User: What surface does this 81-residue minibinder cover on its target, an antibiotic biosynthesis monooxygenase from Gammaproteobacteria?

Target: MAKVVLKGHIIIPKTNRQVILDELKKHIDLTRQESGCLIFQITQDNSDADKFWVYEEFVNKEAFDLHQARVHLSDWGRVSCGVQRYYEPLIVVD

Starting binder: MEKLFKLLLTMSPSEIVSYFRKIRAHYRRIYKKAMGKDPKKAQRAIRIRAAVMRTFKRAVKKKYPDQADEILAALGLNNYT

Reply: Mainly a helical stretch, the target's Phe64 to Leu73. The binder's second and third helices lie against it, while its tail reaches strand residues such as the target's Phe40, Ile42 and Tyr87. Every structure and binding effect described here is computed, not measured.

User: Call the best design so far the parent. How does the binder variant Arg47Pro, Met53Val, Leu77Met compare with it in affinity?

Reply: It is predicted to fall short. Met53 lay against the target's Gln68, Ala69 and His72, whereas the shorter valine only grazes His72. Position 77 loses a marginal contact. Proline still meets the target's Leu66 but may strain its own helix.

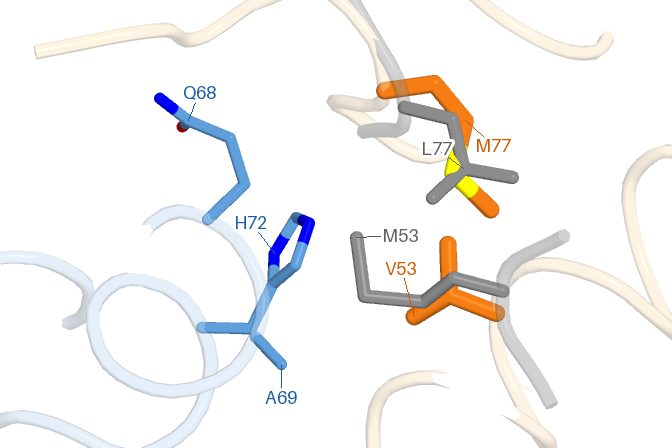
Met53Val and Leu77Met by the target's Gln68, Ala69 and His72, with old side chains gray, new ones orange and target residues blue. Each close-up shows one of several predicted models, with close polar atoms joined by dashes; a bond that most other predictions lack is treated as absent in the text.

User: Comment on whether Tyr27Phe, Arg28Tyr and Gly76Ala favor or disfavor binding.

Reply: They strongly disfavor predicted binding. Positions 27 and 28 still reach the target's Leu73, and 76 keeps its backbone hydrogen bond to the target's His72, so the contacts leave the drop unexplained.

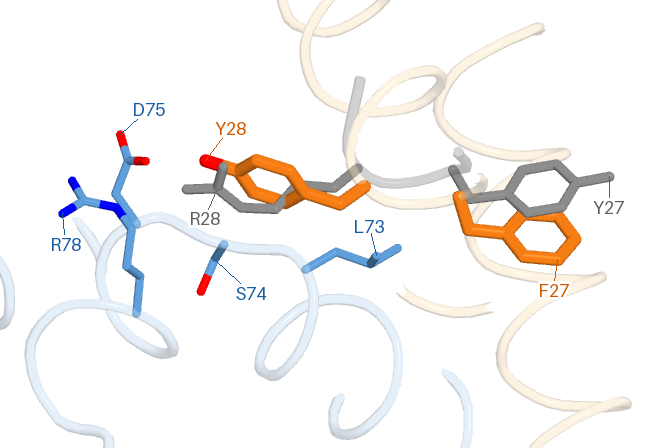
Arg28Tyr and Tyr27Phe by the target's Leu73, Asp75 and Arg78.

User: How's binding affected by Tyr31His and Ala50Ile?

Reply: Very negatively, in the prediction. Tyr31 rested on the target's Arg70 and Leu73, and histidine keeps only Leu73. Isoleucine adds the target's Asp65 and Ala69 to alanine's Leu66 contact, but its bulk may crowd the helices.

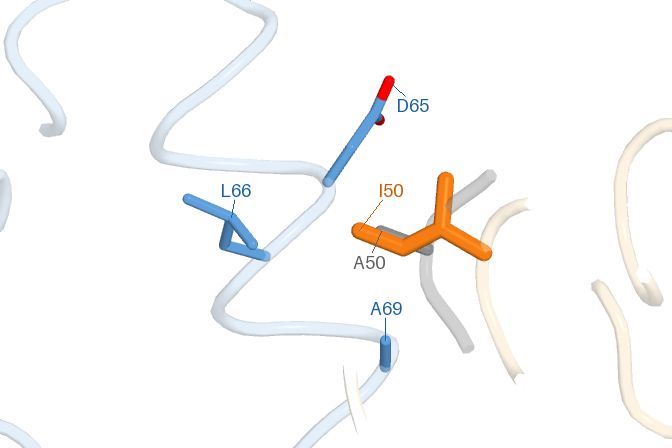
Ala50Ile by the target's Asp65, Leu66 and Ala69.

User: True or false: Asn78Gly with Thr81Ile changes binding very little.

Reply: False; predicted binding improves, and this becomes the parent. Residue 81 keeps its backbone hydrogen bonds to the target's His27 and His67, loses its bonds to Tyr87, and now sits against Trp76 as well as Ile42. That largely hydrophobic site may prefer isoleucine, though Gly78, without steady contact, could help the tail bend.

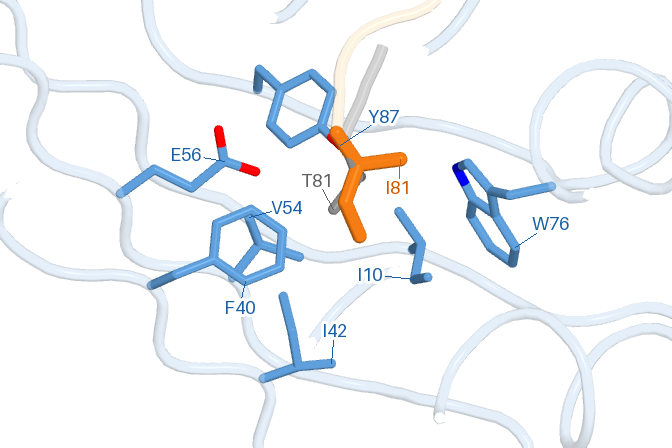
Thr81Ile by the target's Ile42, Trp76 and Tyr87.

User: How does the Ile46Tyr, Tyr80Gln variant compare with the parent?

Reply: Its modelled affinity is lower. Tyr80 lay against the target's Leu6, Phe64, Gln68 and Tyr87, while glutamine shifts toward Val71 and Arg85. Losing the ring may outweigh what Tyr46 gains by reaching the target's Ala69.

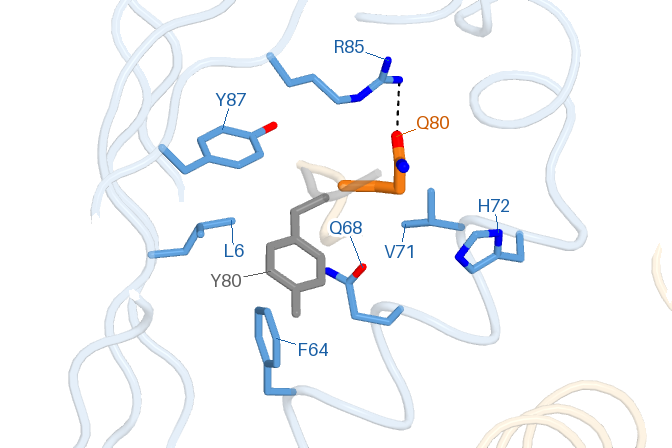
Tyr80Gln by the target's Leu6, Phe64, Arg85 and Tyr87.

User: Do Tyr31Phe and Asn79Val favor or disfavor binding?

Reply: They are predicted to disfavor it. Without its hydroxyl, residue 31 loses the target's Arg70. Residue 79 leaves the target's Arg85 for Leu6, Phe64 and Tyr87, apparently displacing the binder's Tyr80 from the first two.

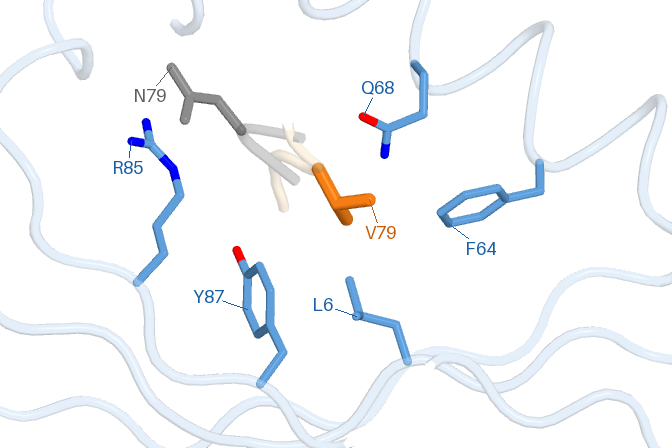
Asn79Val by the target's Leu6, Phe64 and Tyr87.

User: How's binding affected by Arg47Lys and Lys61Leu?

Reply: It isn't, really, as modelled, so the parent stays. Either side chain at 47 only brushes the target's Leu66, and position 61 has no steady contact.

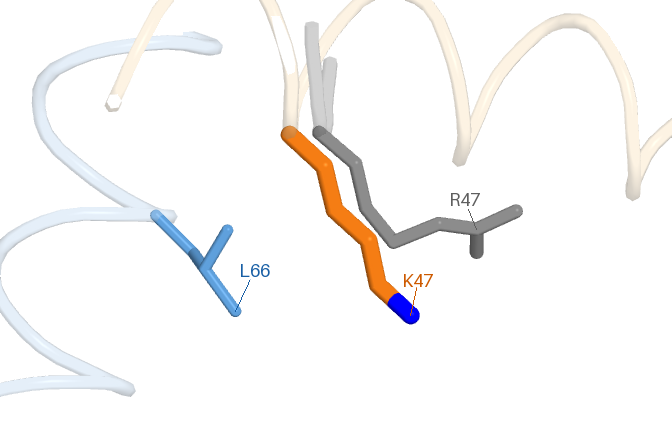
Arg47Lys by the target's Leu66.

User: True or false: Lys33Arg with Lys57Ala makes little difference to binding.

Reply: False; computed binding improves, and both mutations carry forward. Neither position steadily touches the target. The binder's Asn79 gains a backbone hydrogen bond to the target's Tyr87, while its Tyr80 loses those to the target's Arg85 and Tyr87, which hardly explains the gain.

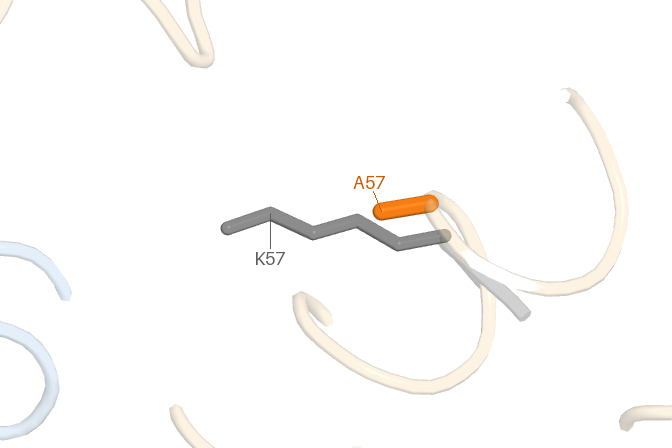
Lys57Ala, with no target residue near enough to draw.

User: How does the Arg28Leu, Tyr31Glu, Ile81Leu variant compare in affinity?

Reply: It is predicted to fall far short of the parent. No reliable bound arrangement emerges, so there are no new contacts to read. Arg28 had engaged the target's His72, Leu73 and Arg78, Tyr31 its Arg70 and Leu73, and Ile81 its Ile42 and Trp76. Disturbing helix and tail together may be too much.

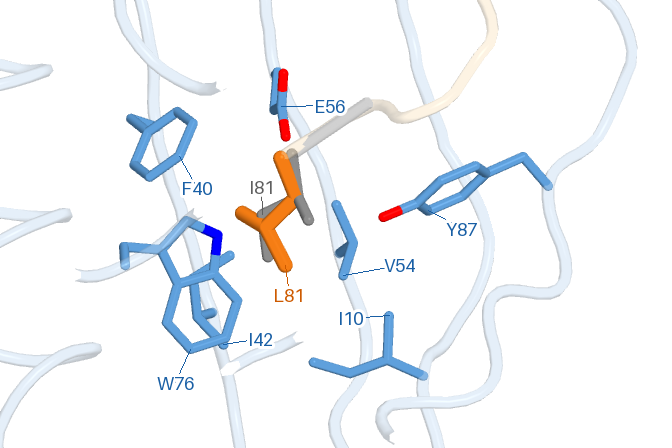
Ile81Leu with the target's Phe40, Ile42 and Trp76.

User: Comment on whether Met35Gly, Leu77Tyr and Ile81Trp favor binding.

Reply: They heavily disfavor it in the model. Tryptophan reaches new target residues, including Ile10, Val71 and Val83, but loses the backbone bond to His27, suggesting it is too big to sit as isoleucine did. Gly35 gives up the target's Leu30, and Tyr77 finds no lasting partner.

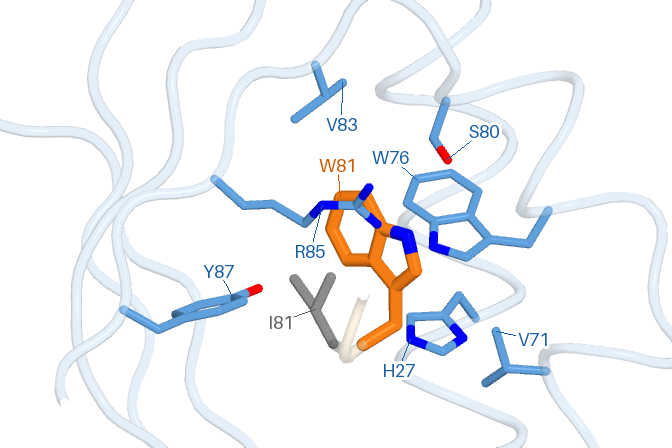
Ile81Trp by the target's His27, Val71, Trp76 and Val83.

User: How's binding affected by Leu9Met, Arg44Glu and Arg49Phe?

Reply: Positively, by prediction, making this the parent. Phe49 keeps arginine's contacts with the target's Ala69 and Leu73 and adds His72, to which the binder's Arg24 now hydrogen-bonds. A ring plausibly suits this mostly nonpolar patch, although Met9 and Glu44, both off the interface, may contribute.

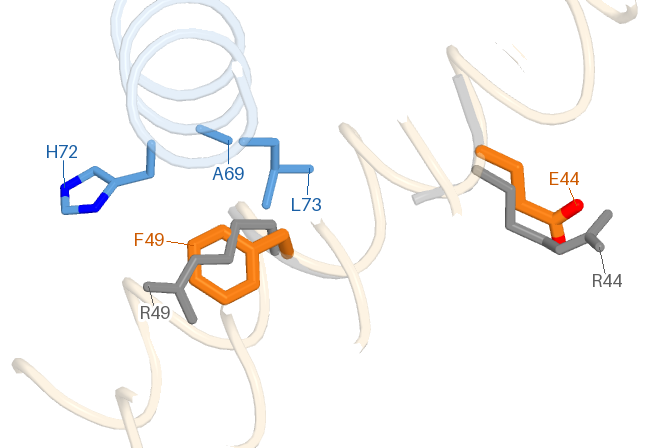
Arg49Phe and Arg44Glu with the target's Ala69, His72 and Leu73.

User: True or false: Arg54His with Ile81Val changes binding very little.

Reply: True, as computed, and neither is kept. Valine preserves the backbone bonds and the contact with the target's Trp76, trading its Phe40 and Ile42 for Val54 and Tyr87. Position 54 loses only a faint touch on the target's Asp65.

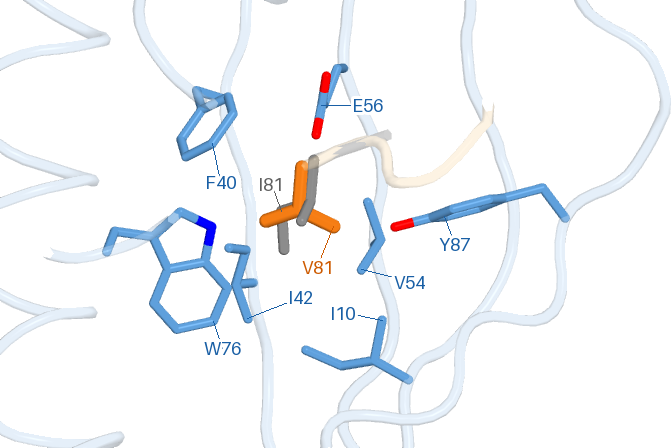
Ile81Val by the target's Val54, Trp76 and Tyr87.

User: How does the Arg28Val, Phe49Gly, Gly78Val variant compare with the parent?

Reply: Its expected affinity is lower. Val28 retains the target's Leu73 but loses Arg78 and the hydrogen bond to the His72 backbone. Gly49 merely skims the target's Ala69, probably leaving the ring's patch uncovered, and Val78 makes no steady contact.

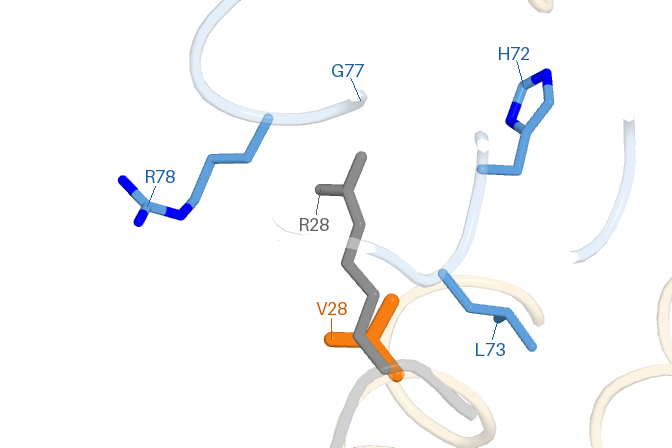
Arg28Val by the target's His72, Leu73 and Arg78.

User: Do Gly36Asn and Arg47Lys favor or disfavor binding?

Reply: They are predicted to do neither, so the parent stands. Position 36 is in a loop off the interface, and lysine at 47 only loosens a contact with the target's Leu66.

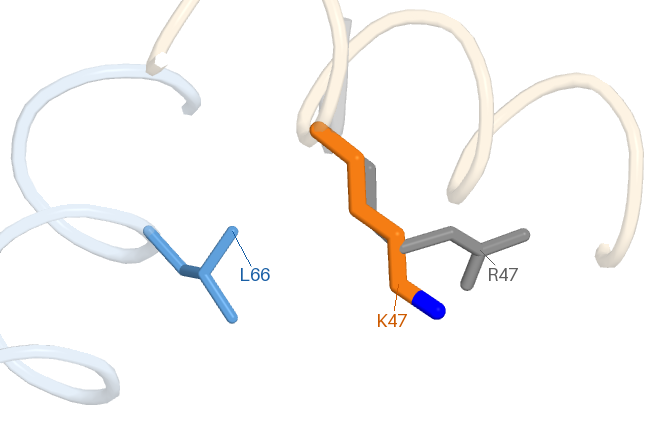
Arg47Lys beside the target's Leu66.

User: How's binding affected by Arg24Thr, Tyr31Trp and Arg47Phe?

Reply: Negatively, by a wide predicted margin. Threonine, probably too short, loses Arg24's hydrogen bond to the target's His72. Trp31 keeps tyrosine's partners and adds the target's Ser74, but the binder's Arg28 slips off the target's Arg78. Phe47 only grazes the target's Glu62 and Leu66.

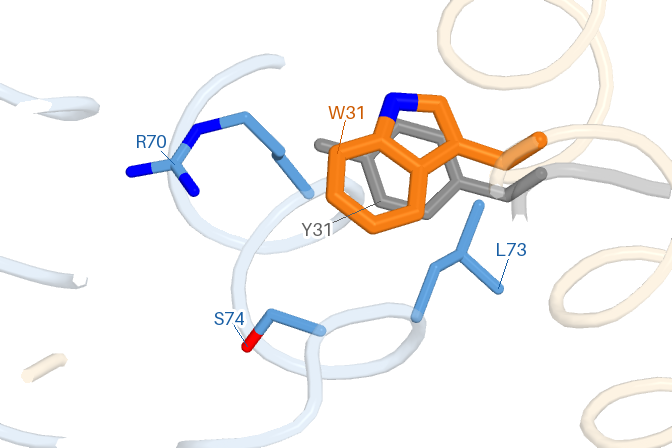
Tyr31Trp by the target's Arg70, Leu73 and Ser74.

User: True or false: Arg28Phe, Ile46Asp and Arg47Tyr change binding very little.

Reply: False; modelled binding deteriorates sharply. Phe28 holds only the target's Leu73, since its ring cannot donate arginine's hydrogen bond. Asp46 keeps the target's Arg70 but loses Leu66, which Tyr47 scarcely reaches. A charge probably suits that leucine poorly.

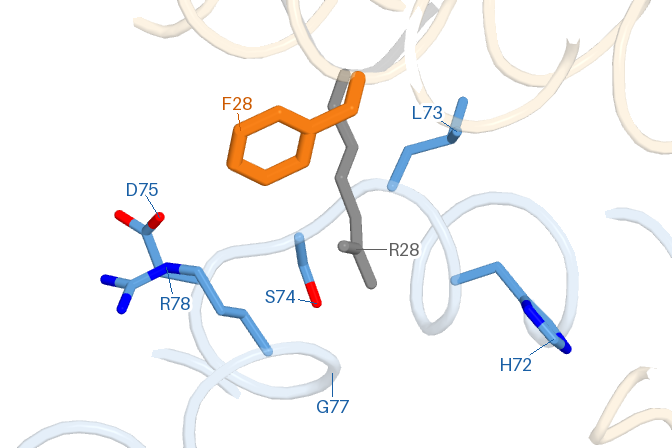
Arg28Phe by the target's His72, Leu73 and Arg78.

User: Which design comes out best overall?

Reply: The one carrying Leu9Met, Lys33Arg, Arg44Glu, Arg49Phe, Lys57Ala, Asn78Gly and Thr81Ile. It is predicted to bind far better than the start, with a confidently modelled interface.

Final binder: MEKLFKLLMTMSPSEIVSYFRKIRAHYRRIYKRAMGKDPKKAQEAIRIFAAVMRTFARAVKKKYPDQADEILAALGLGNYI

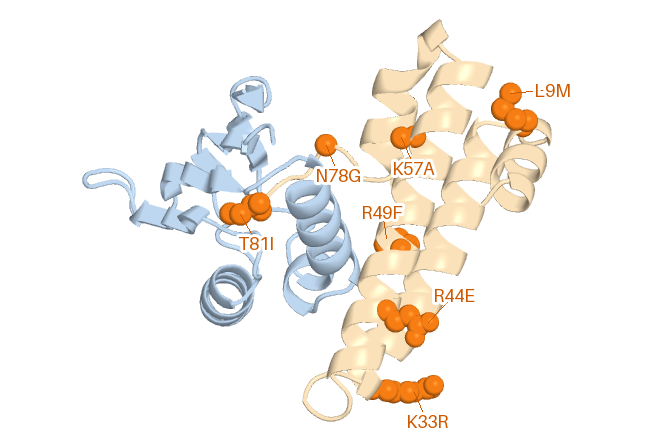
The final complex, target pale blue and binder pale orange, with side chains that differ from the start as orange spheres.

User: What does this target want from a binder?

Reply: The predictions favor covering its Ala69, Arg70, His72 and Leu73 with rings and long side chains: on the binder, Tyr31, Phe49 and Met53, with Arg24 and Arg28 supplying hydrogen bonds. They also favor a hydrophobic residue at binder position 46, against the target's Leu66. In the tail, they favor Tyr80 against the target's Leu6 and Phe64, and isoleucine or valine at 81, with backbone bonds to the target's His27 and His67.

Because mutations came in groups, individual roles are inferred. Still, predicted binding falls in every variant that replaces the binder's Arg28 or Tyr31. The predictions also discourage proline at binder position 47, bulk at 50 and tryptophan at 81. Touching more of the target is no guarantee of improvement when established contacts are lost.